Biochemist: The target is RuvA from Synechococcus, a subunit of the Holliday junction branch migration complex.

Its sequence: MIAFLSGHLVAIEWGERSSLTVEVQGIGYRVKAPARFLKQLPPIGEPVRVFTHLVVRETELVLYGFGSPAERDVFVELIKVSGVGPALGLALLNTFGLPELVQAVVTENVRLLSLTPGVGHKTAQRLALELKTKLAHWRQGLENADRPLAGGPPPAIREEVEMALLALGYSLQEIQAALQALPSQPRPTEEWLRDAITYLSRQP

The starting minibinder, 65 residues long: SPDDAEEELEFVRRFGREFQREMQREKRALRQGGPDAEEALEYLIDELLDFIRRFRAFKRRRRRQ

Modelled complex:
């Protein structure tokens, strides 16, 4: 019904109610979104386009918002899975970036999916079982479409760097943020580790 | 494979407990940025590269089984 909003950023709310308010032609739309997306928004007052999905409930209408059509469409598929509501759908997209979430589902990485708060072993198994084929199809589309949130090492090196940083005690969310902040140009694994650790050591 | 992913994470956790304790001094030196920060970074990078070699070896052994 509402596919996107194009307007100006008026407000950001952090925490459990992670949301933004977009003003469009004098109307303020409150949009729930992953904290990962909120961190990439421009300053208050600047133009913004948010890709949305409307969830209709008996007593309320809730807009969920994303940085790309691909993220929104994956969110819609996630919440169709039994035991996965909008809150868990946002948690999954906040815990992983879109490429990493798609890879975890397609490779049936139940343990990795369970790192998401609120996602247990059974829910992770249902996600993998029900969405593997659909998201495999989308992986090709993601490789050909927008990648505004993608950065860091190529997939083969990324896994090794992620596992090393997990062993060092960083959370997956911290690791994803660090790797996303790095340039995509080719470099040896040592340079990826150096840049990621430098980024992580500056965080409070 | 789900079995492979679970065993890989368990390998990471088992290695990580001792590794995190051993690297606390280096992590602190990096945050502080004093004269030891560059040496701490190089030591940490060497240890992480060693971890990656062990992780690769772990994955190869699983493929042979």
């Amino acid at each position: 019904m509402i596919a996107f909003l194009s307007g100006h950023l008026v407000a950001i709310e952090w925490g459990e109610r992670s949301s933004l308010t977009v003003e469009v032609q004098g109307i303020g739309y409150r949009v729930k979104a992953p904290a990962r997306f909120l961190k990439q928004l421009p300053p208050i007052g600047e133009p913004v386009r948010v890709f949305t999905h409307l969830v209709v409930r008996e007593t309320e209408l809730v807009l969920y918002g994303f940085g790309s059509p691909a993220e929104r469409d994956v969110f819609v598929e996630l919440i169709k899975v039994s035991g996965v509501g909008p809150a868990l759908g946002l948690a999954l997209l906040n815990t992983f970036g879109l490429p990493e979430l798609v890879q975890a589902v397609v490779t049936e990485n139940v343990r990795l999916l369970s790192l998401t708060p609120g996602v247990g072993h059974k829910t992770a198994q249902r996600l993998a079982l029900e969405l593997k084929t659909k998201l495999a199809h989308w992986r090709q589309g993601l490789e050909n479409a927008d990648r505004p949130l993608a950065g860091g090492p190529p997939p083969a090196i990324r896994e090794e760097v992620e596992m090393a940083l997990l062993a060092l005690g960083y959370s997956l969310q911290e690791i994803q943020a660090a790797l996303q902040a790095l340039p995509s140009q080719p470099r040896p694994t040592e340079e990826w580790l150096r840049d990621a650790i430098t980024y992580l050591s500056r965080q409070p | 494979s789900p079995d492979d992913a679970e065993e890989e994470l368990e390998f990471v956790r088992r290695f990580g407990r001792e590794f995190q304790r051993e690297m606390q001094r280096e992590k602190r030196a990096l945050r502080q940025g004093g004269p030891d920060a560059e040496e701490a970074l190089e030591y940490l990078i060497d240890e992480l590269l060693d971890f990656i070699r062990r992780f690769r070896a772990f994955k190869r052994r699983r493929r042979r089984q």

Where does it sit?

Structural biologist: Its two helices cover a helical patch near the target's C-terminus, where nonpolar M163, A164, A167, L168, L193 and I197 lie among charged E159, E160, E190 and R194. All structures and effects here come from a prediction model, and real binding may differ.

Biochemist: What does M23I/F55M do in the first round?

Structural biologist: Predicted affinity falls. On binder helix 1, I23 touches target L168 as methionine does. On helix 2, M55 lacks the phenylalanine's contact with target M163, a possible cost. The starting design remains the template, our best so far.

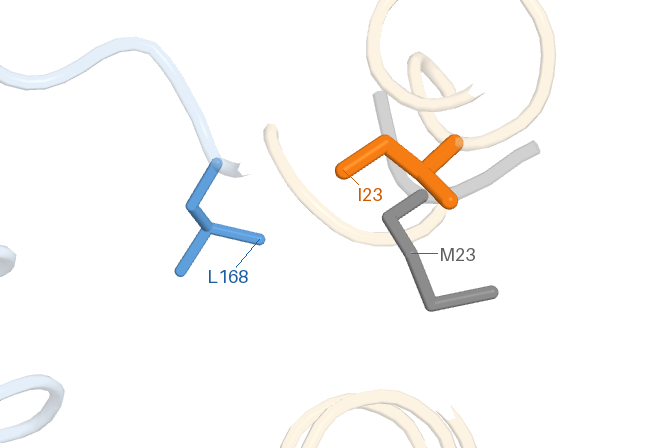
M23I beside target L168, with the old side chain gray, the new one orange and the target blue. These views use one predicted model apiece and draw its polar contacts as dashes; a bond that most other predictions lack is treated as absent in the text.

Biochemist: And E42D/L49A/F58Q, on helix 2?

Structural biologist: The predicted effect is negative. Binder D42 keeps the salt bridge to target R194, and position 58 has no steady contact either way. The small A49 reaches target E190 but no longer L193, so lost nonpolar packing may contribute.

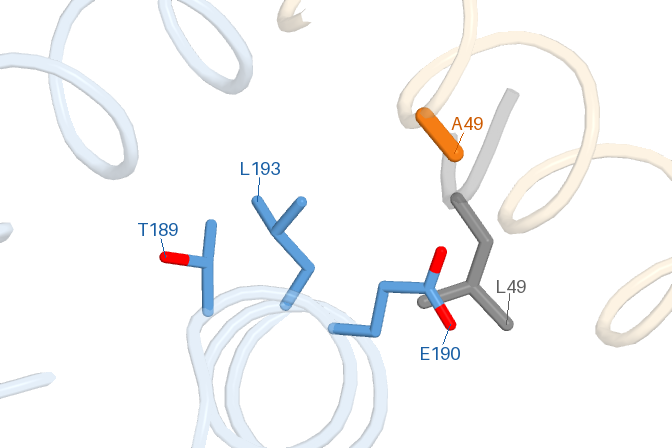
L49A with target T189, E190 and L193.

Biochemist: What about P2A/E6A/Q20E?

Structural biologist: Predicted affinity is about level, so the template stays. Binder E20 still rests against target L168 and G169 but, lacking glutamine's amide donor, loses the hydrogen bond to A167's backbone. New hydrogen bonds, including one from binder A2's backbone to target E108, may compensate. Position 6 stays out of contact.

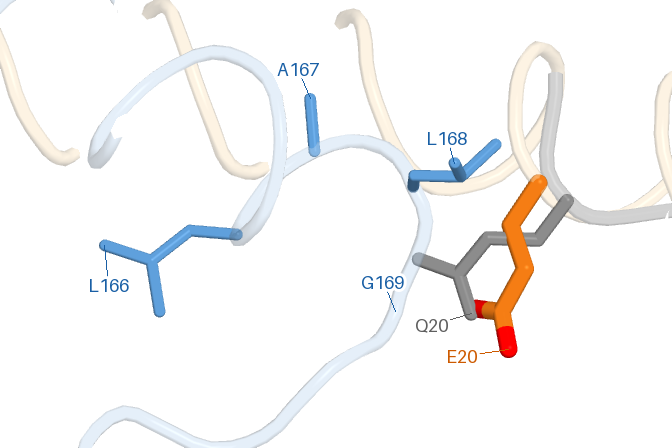
Q20E with target L166, A167, L168 and G169.

Biochemist: How does F19P/I45V/F51T fare?

Structural biologist: Predicted affinity falls sharply. Binder position 19 loses target A167 and L168, position 45 loses L193, and position 51 loses M163 and A167. Proline also lacks the backbone NH that a helix needs and may distort helix 1, though this round isolates no cause.

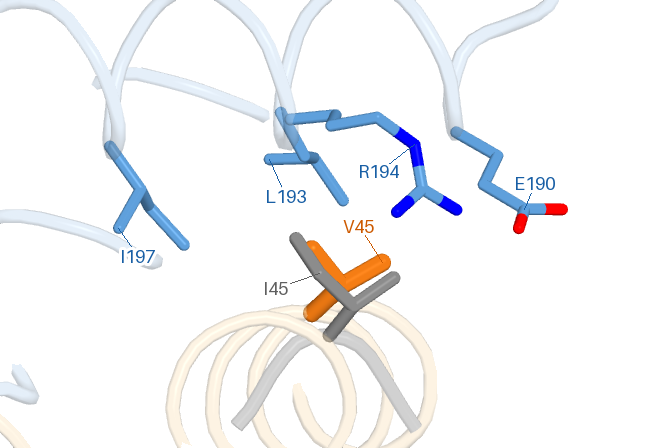
I45V with target E190, L193, R194 and I197.

Biochemist: Next, S1Q/V12I/R13Q?

Structural biologist: The predicted effect is strongly negative, and the binder cannot be placed reliably. Of these binder positions, only V12 has steady contacts in the template, with target M163 and A167. Isoleucine might crowd them, but that is a guess.

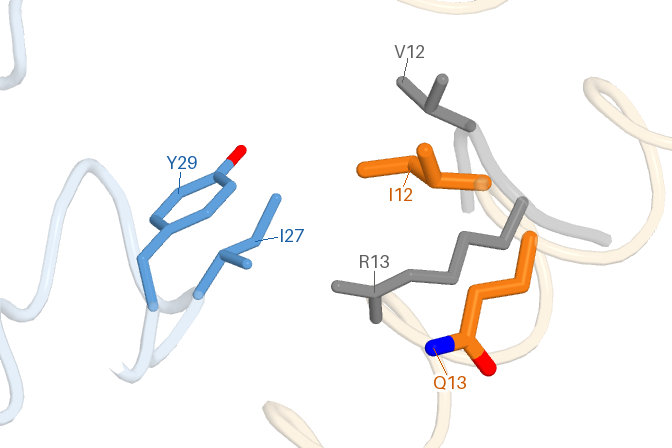
V12I/R13Q with target I27 and Y29, the old binder overlaid on the new pose.

Biochemist: And S1T/L9W/I52Y?

Structural biologist: Predicted affinity falls steeply, again without a trustworthy pose. In the template, binder S1 is free, L9 touches target R111, and I52 lies against E160 and A164. Bulky aromatic rings may not fit those spaces.

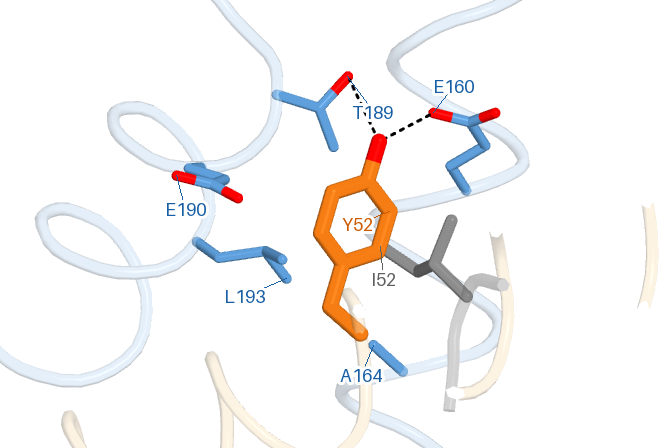
I52Y with target E160, A164, T189, E190 and L193.

Biochemist: What comes of I45V/L49V/R53E?

Structural biologist: A fall in predicted affinity. Binder V45 keeps isoleucine's partners, and position 53 has none before or after. V49 loses target L193, as alanine does, suggesting that leucine's reach matters.

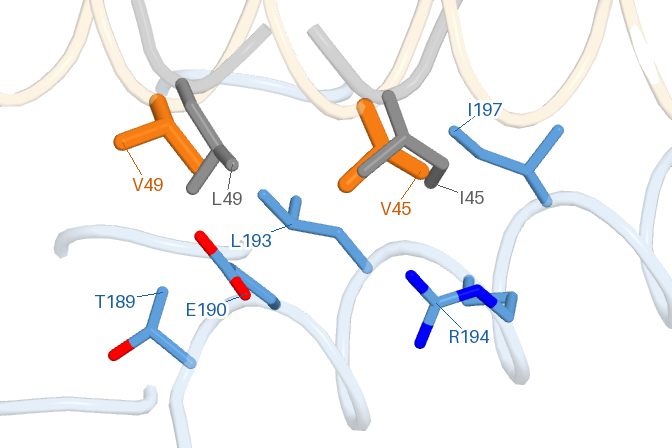
I45V/L49V with target T189, E190, L193, R194 and I197.

Biochemist: How about K27Q/F51T/F58Q?

Structural biologist: Predicted affinity rises, and this becomes the template. Binder position 27 gives up target L168 and Y170, position 51 gives up M163, A164 and A167, and position 58 stays free. However, the pose shifts, bringing binder F11 onto target M163 and binder E8 onto L166, near E162. The new seating may explain the gain, which no single substitution can claim.

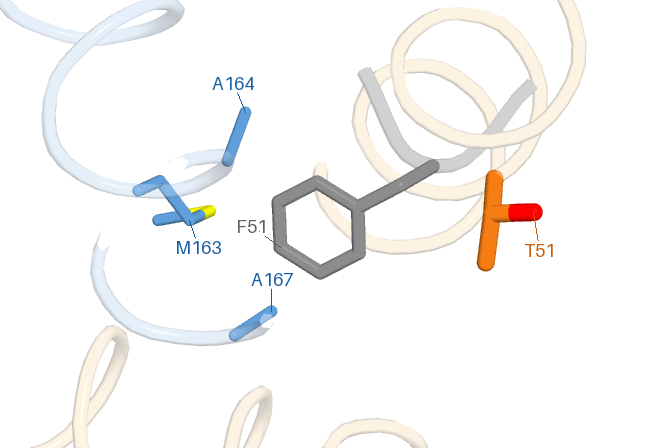
F51T with target M163, A164 and A167.

Biochemist: What does E8R/Q20E/I45V do to that template?

Structural biologist: Its predicted effect is negative. Binder R8 turns a like-charge pairing with target E162 into a salt bridge. But E20 loses the hydrogen bond to target A167 and only grazes L168 and G169, while V45 loses target I197. Together, those losses may outweigh the bridge.

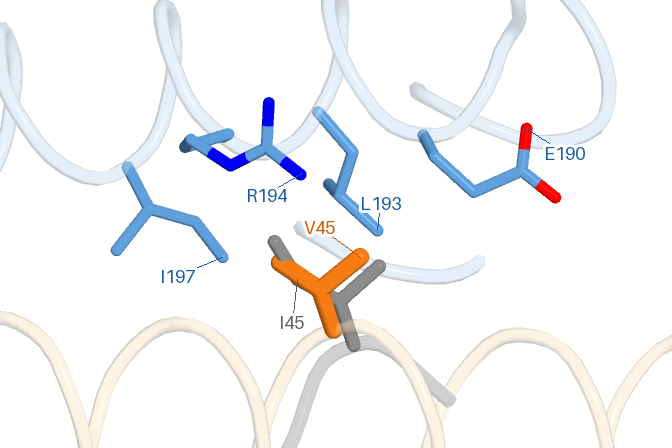
I45V with target E190, L193, R194 and I197.

Biochemist: And E26R/I45V?

Structural biologist: Predicted affinity falls a long way. Binder position 26 has no steady contact in either form, and V45 again loses target I197. Helix 1 contacts also rearrange, with binder F11 leaving target M163. The local changes hardly explain so large a drop.

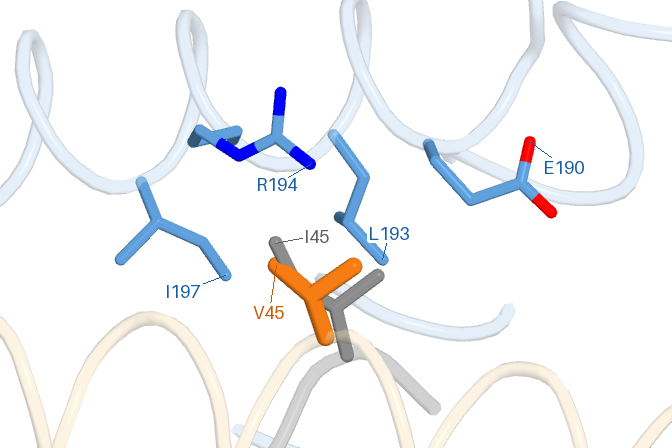
I45V beside target E190, L193, R194 and I197.

Biochemist: What about E8R/M23I/Q24R, on helix 1?

Structural biologist: The predicted effect is positive, and all three enter the template. Binder R8 keeps its contact with target L166 and removes the like-charge pairing with E162, though no salt bridge appears. I23 holds target L168 and trades I197 for Y170, while position 24 stays free. Relieved repulsion and altered packing are both plausible contributors.

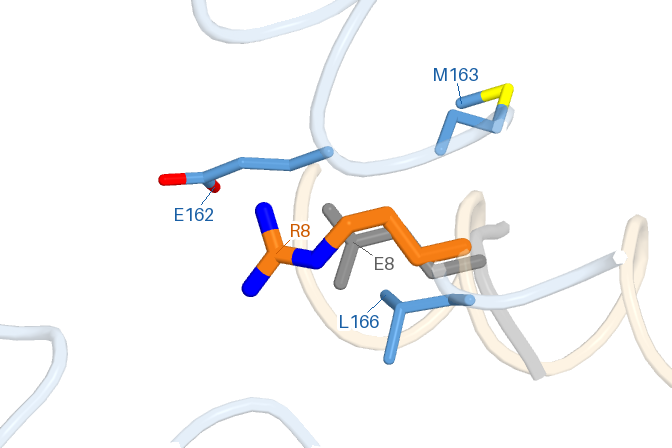
E8R with target E162, M163 and L166.

Biochemist: Then Q32A/R63A?

Structural biologist: Predicted affinity is essentially unchanged, and the template stands. Binder position 32 only brushes target R202 with either side chain, and position 63 has no steady partner. Contacts appear elsewhere without evident benefit.

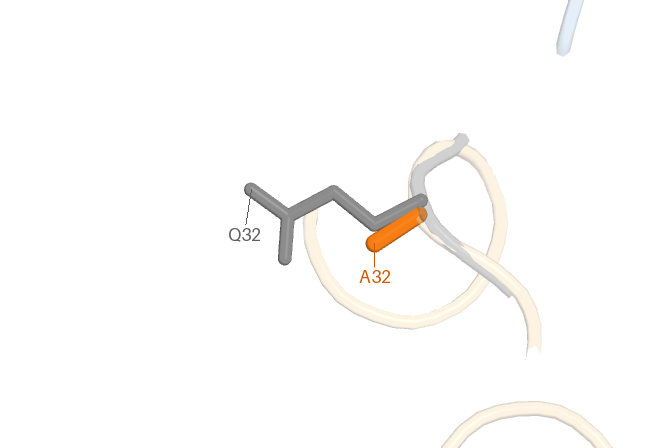
Q32A, with the old binder overlaid on the new pose and no target residue near enough to draw.

Biochemist: How does I45V/Q58M fare?

Structural biologist: Predicted affinity rises slightly, giving a new template. Binder V45 keeps target E190, L193 and R194; here isoleucine already lacks the I197 contact, so shortening it may cost little. Position 58 remains free. Elsewhere, binder R8 bridges to target E162, and binder Q27 and L30 engage S201, so the gain may be indirect.

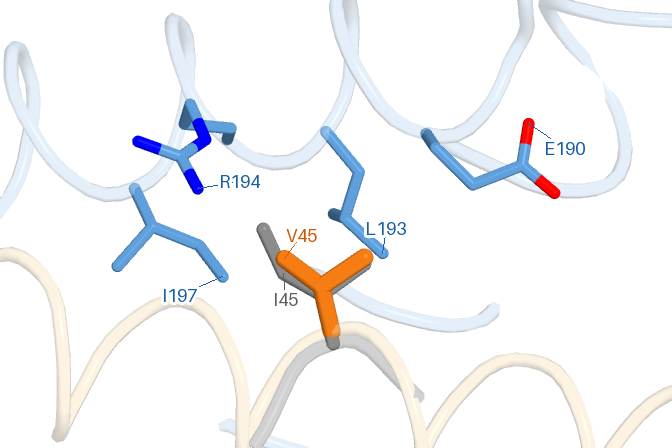
I45V with target E190, L193, R194 and I197, the old binder overlaid on the new pose.

Biochemist: And D3E/V12A/F19P?

Structural biologist: The predicted effect is strongly negative. Binder position 3 stays free and A12 still touches target L166, while P19 loses a glancing contact with A167 and L168. The pose shifts, and binder Q20 loses its hydrogen bond to A167. Since F19 contributes little contact here, helix distortion by proline is again a reasonable suspicion.

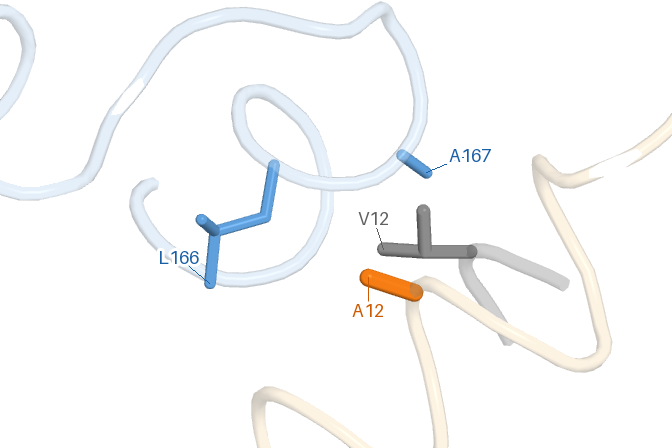
V12A with target L166 and A167.

Biochemist: Which design is best overall?

Structural biologist: The round 13 template, carrying E8R/M23I/Q24R/K27Q/I45V/F51T/F58M relative to the start. Its predicted affinity is far higher, and its interface is confidently modelled.

Its sequence: SPDDAEERLEFVRRFGREFQREIRREQRALRQGGPDAEEALEYLVDELLDTIRRFRAMKRRRRRQ

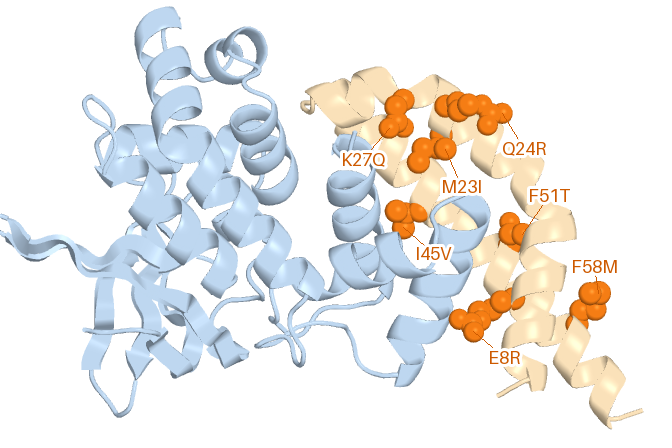
The final complex, with the target pale blue, the binder pale orange and side chains that differ from the start as orange spheres.

Biochemist: So what does this target want from a binder?

Structural biologist: The predictions favor a nonpolar face built from both helices. On helix 1, aromatic F11 covers target M163 and A167, V12 meets L166, and I23 meets L168 and Y170. On helix 2, aliphatic L41, V45, L48, L49 and I52 cover the surface around target A164, L193 and I197, with position 49 apparently needing leucine's length.

Around that face, they favor hydrogen bond donors and positive charge. Binder Q20 bonds to the backbone of target A167, and binder Q27 and R31 to that of S201. Binder R8 pairs with target E162, R53 with E160 and E190, and R56 with E159.

They argue against proline at binder position 19, shorter side chains at 49 and, less certainly, large aromatics at 9 or 52. These are inferences from grouped substitutions, and context matters: E8R, M23I, I45V and F51T each appear in rounds where predicted affinity falls, yet all belong to the best design.